Student: Which surface does the binder cover? The target is a HEAT repeat domain-containing protein from Nocardioides, or possibly one domain of it.

Target: MRAGTNQFSDPQPTSRAGLAESIEADDPDLISERLIALSLTDVDPDWLTGRSIELASHRSPQVRRAAVVALGHIARVHRAIDADVVLPHLRAMSDDPELAGAAADALDDIEMFAGDVHDRGTDG

Starting binder: MDFEKFLEENIYFQSKIKDLLELAGASREYFERLFKRIKREAEAQGLEEVLEVLEMIWKEFAA

Computed backbone of the complex, before any changes:
């Protein structure tokens, strides 16, 4: 039941369509909130990684930060991430003082939680 | 409105605390890193309930 619409409506706190609507509206608060919330769910991690990398180039620093946070969440929640794709982006973001803290946290999450994927990709 | 946002912030910490407990059985170094990150974030937001849970976790697993 969605009485009041902003009540705690558990069945769909986030969705792919909800993220797309916020991007179309170009609303940085909504994009950031929906991206971060979606990154804590079981949504397709490859799809969300791609959206996060795209949003990491957004004009809004708030949205860029949310994208970096989302990449860390994907690694932690799914215990896996496409490290060959993501690590170069996170390392470049570490050079931006507005993103460096979030990028460091995301790199830590990849190391701590996605090590199997990371190790698999690098062991020869 | 603010209530919904508050719950989302609590869910964020709850997610991290669950993962912190998994690290306690896997890597003391990673456990301490994540613990310090969560504590720093909870102190910045004045979330006393999170800090109390963190103190109990520290006594259980870091002692």
């Amino acid at each position: 039941m969605r009485a009041g619409t902003n009540q705690f409506s558990d069945p769909q706190p986030t969705s792919r369509a909800g993220l797309a609507e916020s991007i179309e509206a170009d609303d940085p608060d909504l994009i950031s909130e929906r991206l971060i919330a979606l990154s804590l769910t079981d949504v397709d991690p490859d799809w969300l990684t791609g959206r996060s990398i795209e949003l990491a180039s957004h004009r809004s620093p708030q949205v860029r930060r949310a994208a970096v946070v989302a990449l860390g969440h994907i690694a932690r929640v799914h215990r896996a991430i496409d490290a060959d794709v993501v690590l170069p982006h996170l390392r470049a973001m570490s050079d931006d003082p507005e993103l460096a803290g979030a990028a460091a946290d995301a790199l830590d999450d990849i190391e701590m939680f996605a090590g199997d994927v990371h190790d698999r990709g690098t062991d020869g | 409105m603010d209530f919904e946002k508050f719950l989302e912030e609590n869910i964020y910490f709850q997610s991290k605390i669950k993962d912190l407990l998994e690290l306690a059985g896997a890597s003391r170094e990673y456990f301490e890193r994540l613990f310090k990150r969560i504590k720093r974030e909870a102190e910045a937001q004045g979330l006393e309930e999170v800090l109390e849970v963190l103190e109990m976790i520290w006594k259980e697993f870091a002692a």

Tutor: It covers a mostly helical patch that includes the target's basic Arg76 and Arg79, acidic Asp105, Asp108, Asp109 and Glu111, and hydrophobic Leu40, Met112 and Phe113. The binder meets it with helices 2 and 3. All structures and binding effects here are computed predictions, not experimental measurements.

Student: Taking the starting binder as the parent sequence, what does p.Tyr30Leu/p.Arg37Tyr/p.Arg40Lys do in helix 3?

Tutor: It comes out far behind in the prediction. In the parent, Tyr30 rests against the target's Glu111 and Met112, while Arg37 and Arg40 form salt bridges to its Asp109 and Asp105. The variant has no reliable placement. Losing a charge beside that acidic patch may matter, but the replacements cannot be judged separately.

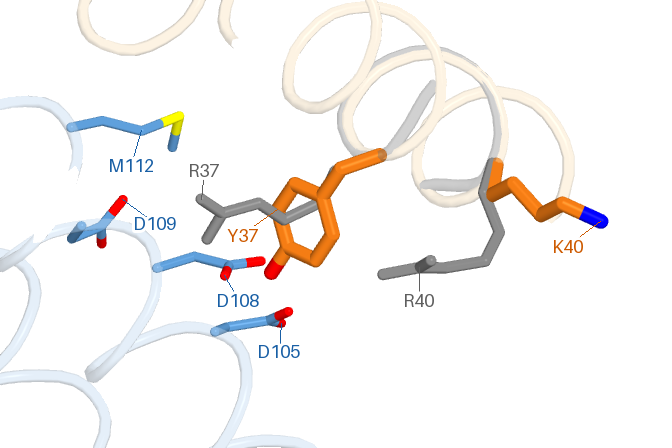
The p.Arg37Tyr/p.Arg40Lys replacements, overlaid on the parent's pose near target Asp105 and Asp109, with old side chains gray, new ones orange and target residues blue. Only one of the repeated predictions is pictured each time, with dashes for its possible hydrogen bonds; the discussion ignores those that don't recur across predictions.

Student: What about p.Glu4Lys/p.Arg40Gln, in helices 1 and 3?

Tutor: The predicted effect is neutral. Neither residue at binder position 4 keeps a steady contact with the target. Gln40 gives up the salt bridge to target Asp105, which suggests that this bridge is dispensable. The parent stays.

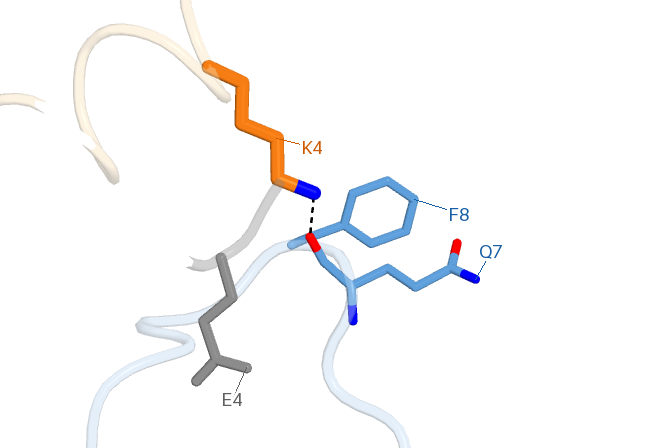
The p.Glu4Lys replacement near target Gln7 and Phe8, with the parent overlaid on the variant's pose.

Student: And p.Arg33Gln alone, in helix 3?

Tutor: This variant comes out behind in the prediction. Arg33 pairs with the target's Asp108 and Glu111. Glutamine hydrogen-bonds to Asp108 and touches Met112, while the binder's Leu34 loses contact with that methionine. A neutral amide seems a poor substitute for a positive charge between acids.

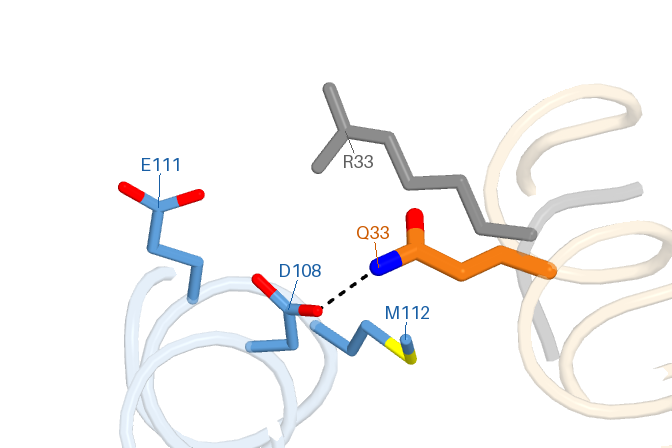
The p.Arg33Gln replacement beside target Asp108, Glu111 and Met112.

Student: How does p.Tyr12Phe/p.Asp19Tyr fare in helix 2?

Tutor: The predicted effect is strongly negative, and the binding arrangement becomes uncertain. In the parent, Tyr12 lies against target Leu40, and Asp19 bridges target Arg76 and Arg79 while touching Phe113. I suspect the exchange of that carboxylate for a bulky ring, though Tyr12 loses its hydroxyl at the same time.

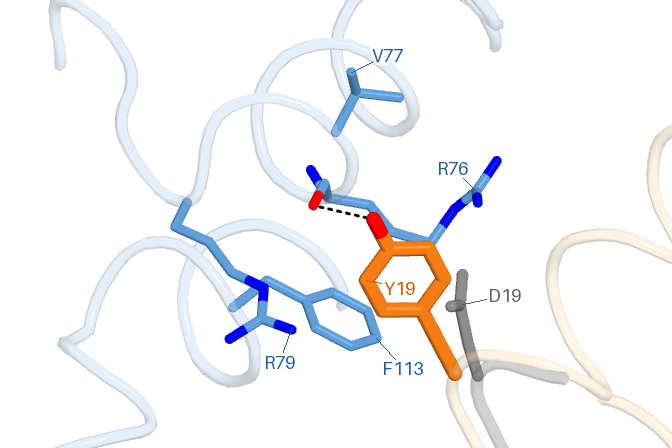
The p.Asp19Tyr replacement among target Arg76, Val77, Arg79 and Phe113.

Student: What happens with p.Tyr30Val in helix 3?

Tutor: Valine comes out behind in the prediction. It still reaches target Met112, but not Glu111 as tyrosine does. The binder's Leu34 gains contact with target Phe113, apparently too little to make up for the missing ring.

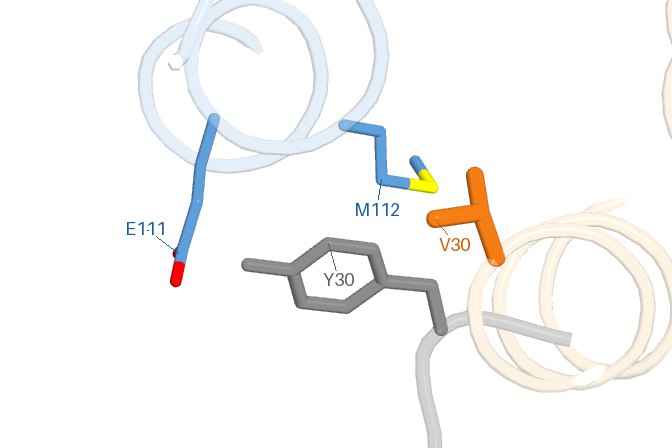
The p.Tyr30Val replacement next to target Glu111 and Met112.

Student: And p.Arg37Lys, in the same helix?

Tutor: Its predicted effect is negative. Like arginine, lysine lies against target Asp105 and pairs with Asp109. It adds a bridge to Asp108 and a hydrogen bond to the Asp105 backbone, but the binder shifts. The contacts alone do not explain the loss; arginine's broad guanidinium group may suit the original placement better.

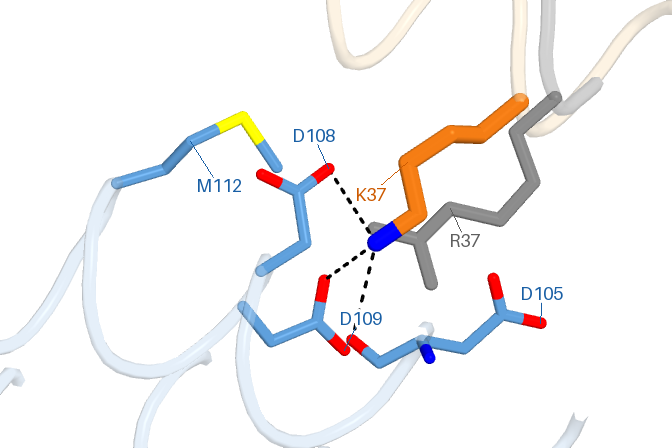
The p.Arg37Lys replacement with target Asp105, Asp108, Asp109 and Met112.

Student: What does p.Tyr30Gly do?

Tutor: Glycine comes out behind in the prediction. Tyrosine's packing on target Glu111 and Met112 dwindles to a faint touch on Met112. Together with valine, this suggests that the position benefits from a large side chain. Glycine also tends to destabilize helices.

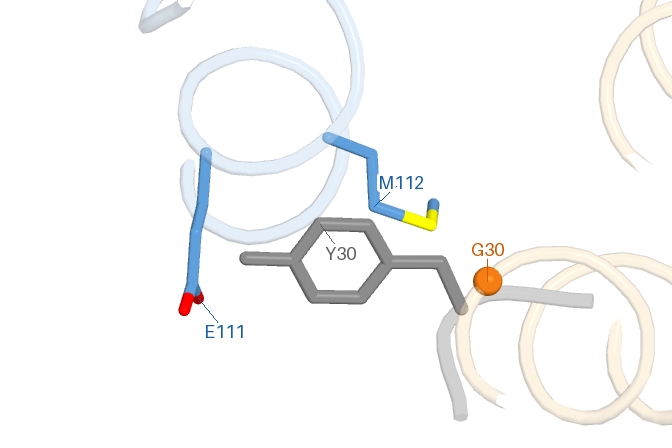
The p.Tyr30Gly replacement facing target Glu111 and Met112.

Student: How about p.Ile11Pro, early in helix 2?

Tutor: It comes out far ahead in the prediction and becomes the parent sequence. Ile11 has no lasting target contact, and proline only grazes target Leu40, while the binder's Lys16 gains packing on target His73. These changes seem small for such a gain. Proline restricts the backbone and often suits a helix's first turn, so it may help position helix 2.

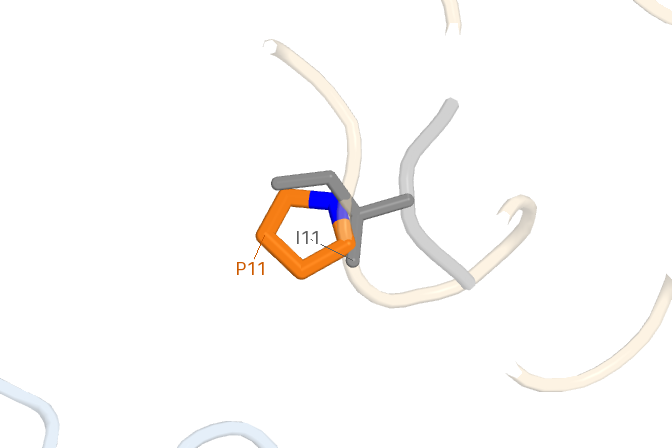
The p.Ile11Pro replacement, with no target residue close enough to be drawn.

Student: From that parent, what does p.Pro11Met do?

Tutor: The predicted effect is strongly negative. Methionine packs against target Ala37, whereas proline merely brushes Leu40. Since both isoleucine and methionine trail proline, backbone shape probably matters more here than hydrophobic reach. Pro11 stays.

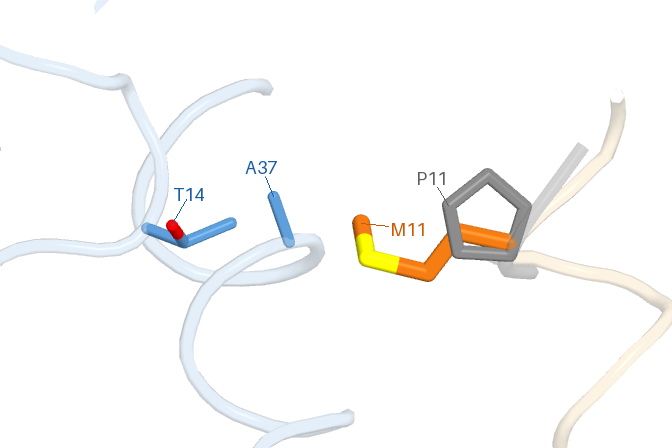
The p.Pro11Met replacement near target Thr14 and Ala37.

Student: And p.Glu22Met/p.Leu23Ser/p.Arg33Lys, across helices 2 and 3?

Tutor: That combination comes out well behind in the prediction, with no dependable docking position. In the parent, Glu22 pairs with target Arg79, Leu23 covers Phe113, and Arg33 bridges Asp108 and Glu111. The variant removes an acid, trades a hydrophobic side chain for a small polar one and reshapes a positive charge. Any of these could contribute.

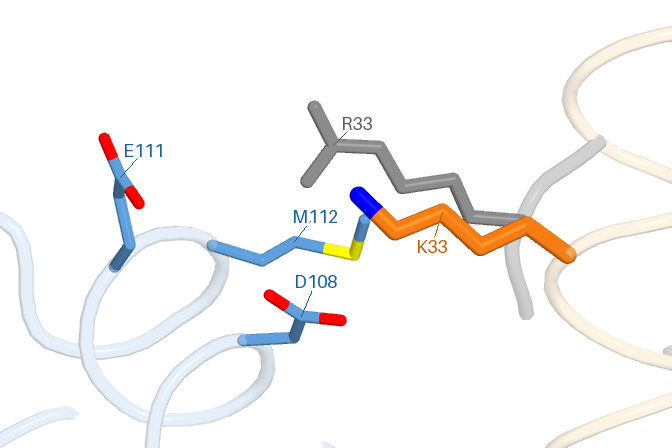
The p.Arg33Lys replacement beside target Asp108, Glu111 and Met112.

Student: What about p.Phe6Arg/p.Tyr12Glu, in helices 1 and 2?

Tutor: The predicted effect is positive, making this the new parent sequence. Binder position 6 has no steady target contact before or after. Tyr12 packs on the target's Ile36, Leu40 and His73; glutamate keeps Ile36 and His73 and adds a hydrogen bond to the histidine. That bond may help, although the replacements are not tested apart. The binder's Arg40 also loses its bridge to Asp105, again suggesting it is optional.

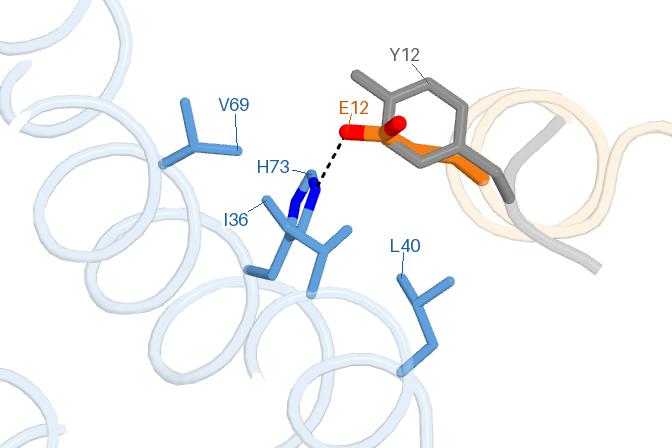
The p.Tyr12Glu replacement among target Ile36, Leu40, Val69 and His73.

Student: How does p.Leu34Phe do in helix 3?

Tutor: It comes out level in the prediction, so leucine stays. Both side chains rest on target Met112 and Phe113. The ring also reaches target Arg76, but the binder's Lys16 loses its contact there, so the changes may cancel.

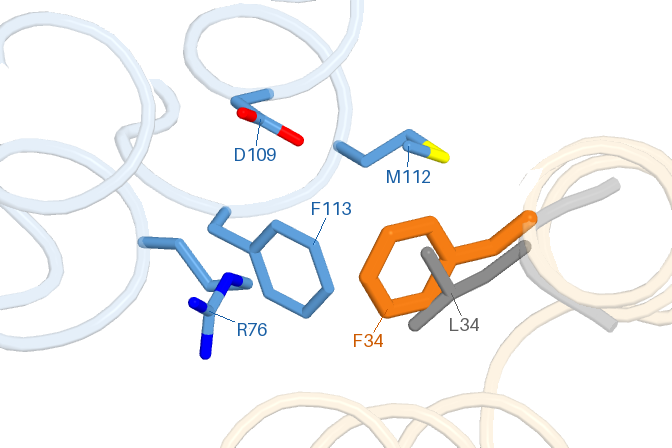
The p.Leu34Phe replacement with target Arg76, Asp109, Met112 and Phe113.

Student: And p.Glu22Tyr in helix 2?

Tutor: Tyrosine comes out far behind in the prediction. It packs on target Arg79 and Phe113 but gives up the salt bridge to Arg79. Elsewhere, the binder's Glu12 loses its hydrogen bond to His73, and Lys16 loses contact with Arg76. The ring seems both to forfeit a useful charge pair and to disturb the rest of the helix's fit.

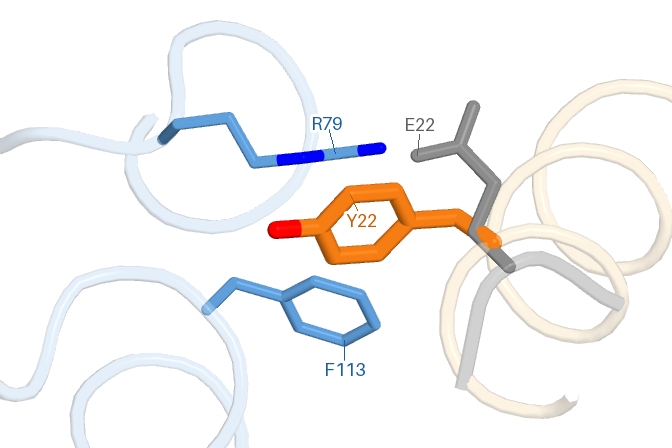
The p.Glu22Tyr replacement beside target Arg79 and Phe113.

Student: What is the result of p.Glu12Arg/p.Tyr30Met/p.Arg33Phe?

Tutor: The predicted effect is large and negative, and no convincing complex emerges. In the parent, Glu12 hydrogen-bonds to target His73, Tyr30 now hydrogen-bonds to Glu111, and Arg33 pairs with Asp108 and Glu111. Polar interactions on both contacting helices change at once, so no single cause stands out.

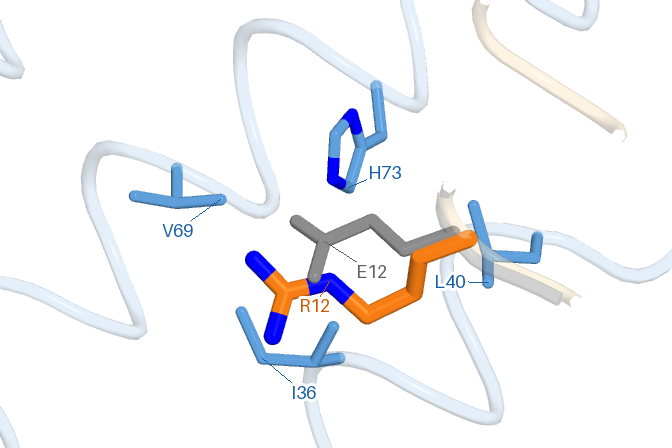
The p.Glu12Arg replacement, overlaid on the parent's pose near target Ile36, Leu40, Val69 and His73.

Student: What about p.Glu22Asp/p.Ala26Lys/p.Ala62Gly, in helices 2 and 4?

Tutor: This variant comes out ahead in the prediction and becomes the parent sequence. Asp22 keeps the salt bridge to target Arg79 with a shorter side chain, while binder positions 26 and 62 make no steady target contact either way. The contacts do not explain the gain, and it belongs to the replacements as a set.

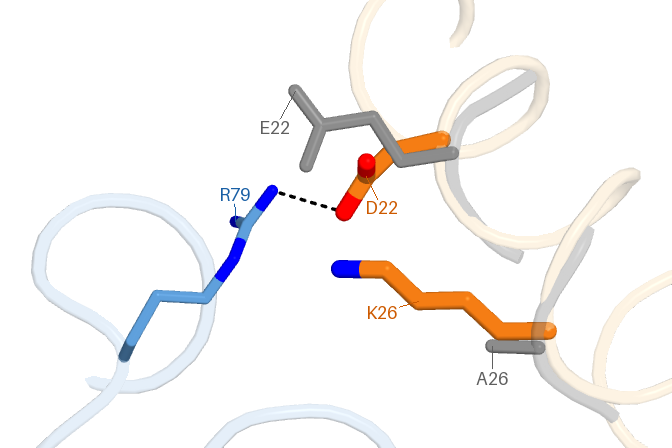
The p.Glu22Asp/p.Ala26Lys replacements near target Arg79.

Student: And p.Asp19Ser/p.Arg37Gln, in helices 2 and 3?

Tutor: Here the predicted effect is strongly negative, with the binder's placement left unresolved. The parent's Asp19 pairs with target Arg76 and Arg79, and its Arg37 with Asp105 and Asp109. Neutral side chains cannot form those salt bridges, which probably explains the loss, though each replacement's share is unknown.

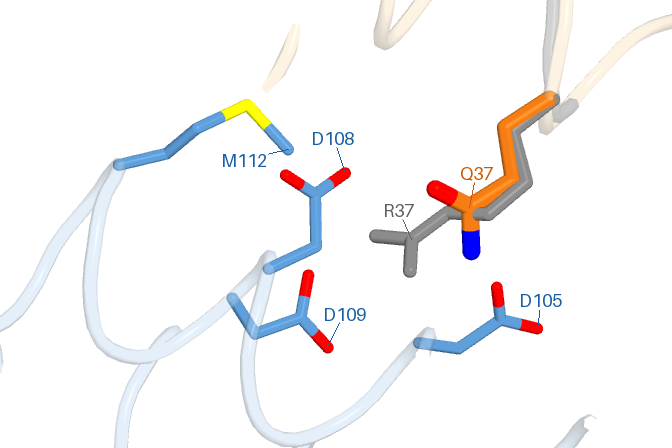
The p.Arg37Gln replacement, overlaid on the parent's pose near target Asp105, Asp108, Asp109 and Met112.

Student: What does p.Arg33Phe do by itself?

Tutor: It comes out far behind in the prediction and has no trustworthy bound position. A nonpolar ring replaces the arginine that bridges target Asp108 and Glu111. As with glutamine, the missing charge is a likely cause, and phenylalanine cannot even offer a side-chain hydrogen bond.

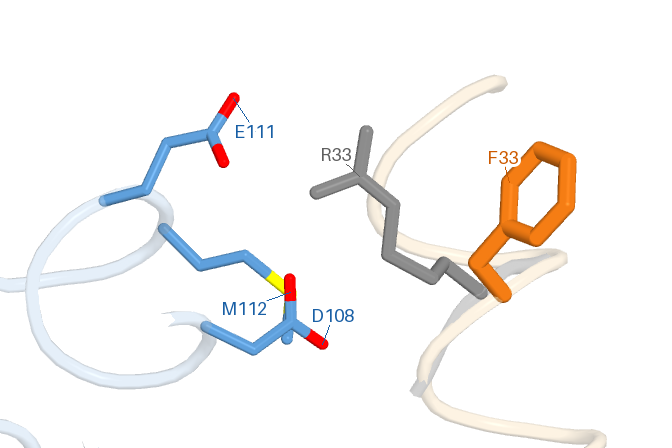
The p.Arg33Phe replacement, overlaid on the parent's pose near target Asp108, Glu111 and Met112.

Student: And p.Leu34Ala?

Tutor: The predicted effect is sharply negative, again without a reliable placement. Leucine covers target Met112 and Phe113, and alanine is probably too small to fill that space. The tolerance for phenylalanine fits a need for hydrophobic bulk.

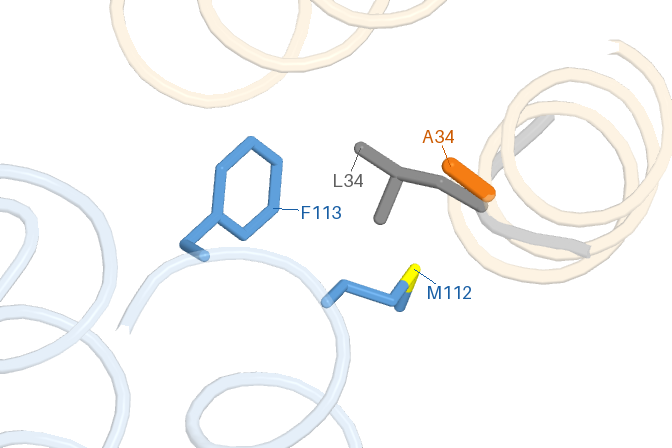
The p.Leu34Ala replacement, overlaid on the parent's pose near target Met112 and Phe113.

Student: How does p.Lys16Tyr/p.Asp22Ser/p.Leu34Ala fare?

Tutor: It comes out behind in the prediction, and the binder shifts. Ala34 keeps target Met112 but loses Phe113, and Ser22 offers Arg79 a hydrogen bond instead of a salt bridge. Tyr16 retains lysine's contact with Arg76, reaches Phe113 and hydrogen-bonds to Asp109. The loss is milder than with p.Leu34Ala alone, perhaps because the ring covers some of the vacated surface, though Ser22 could also contribute.

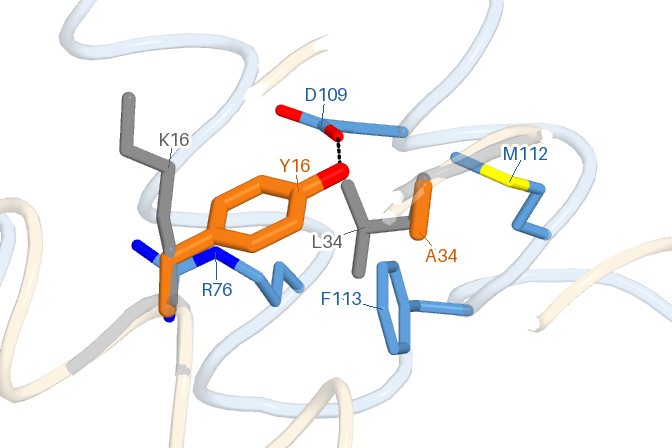
The p.Lys16Tyr/p.Leu34Ala replacements near target Arg76, Asp109, Met112 and Phe113, with the parent overlaid on the variant's pose.

Student: Which design is best overall?

Tutor: The one carrying p.Phe6Arg/p.Ile11Pro/p.Tyr12Glu/p.Glu22Asp/p.Ala26Lys/p.Ala62Gly. It comes out far ahead of the starting binder in the prediction, with a confidently modelled interface.

Final binder: MDFEKRLEENPEFQSKIKDLLDLAGKSREYFERLFKRIKREAEAQGLEEVLEVLEMIWKEFGA

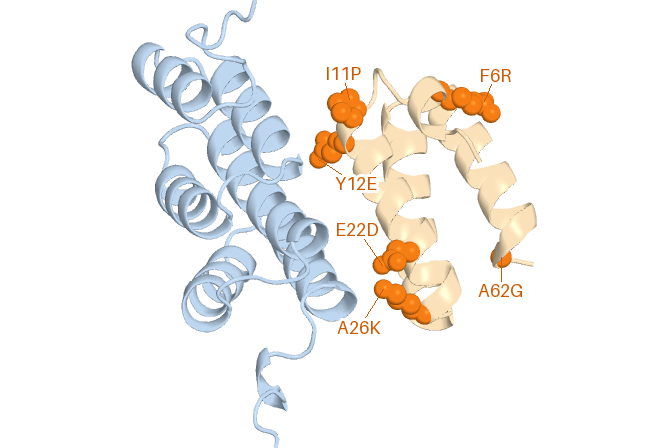
The whole final complex, with the target pale blue, the binder pale orange and side chains that differ from the start as orange spheres.

Student: So what does this target want from a binder?

Tutor: The predictions favor complementary charges around a hydrophobic contact. On binder helix 2, that means acids at 19 and 22 facing target Arg76 and Arg79, with Ser15 hydrogen-bonding to Arg76 and Lys16 resting against it. Proline is preferred at 11, and Glu12 supplies a hydrogen bond to target His73. On helix 3, the predictions favor arginine at 33 for target Asp108 and Glu111, and at 37 for Asp105 and Asp109, while Arg40 appears optional.

Between these charges, the target's Met112 and Phe113 are covered by the binder's Leu23, Tyr30 and a large hydrophobic residue at 34, either leucine or phenylalanine. The evidence for positions 12, 19 and 23 comes only from combined replacements, and Ser15 is never varied. The predictions argue against shrinking 30 or 34, neutralizing 33, substituting lysine at 37, or trading the acid at 22 for a ring, even when the new side chain makes extra contacts.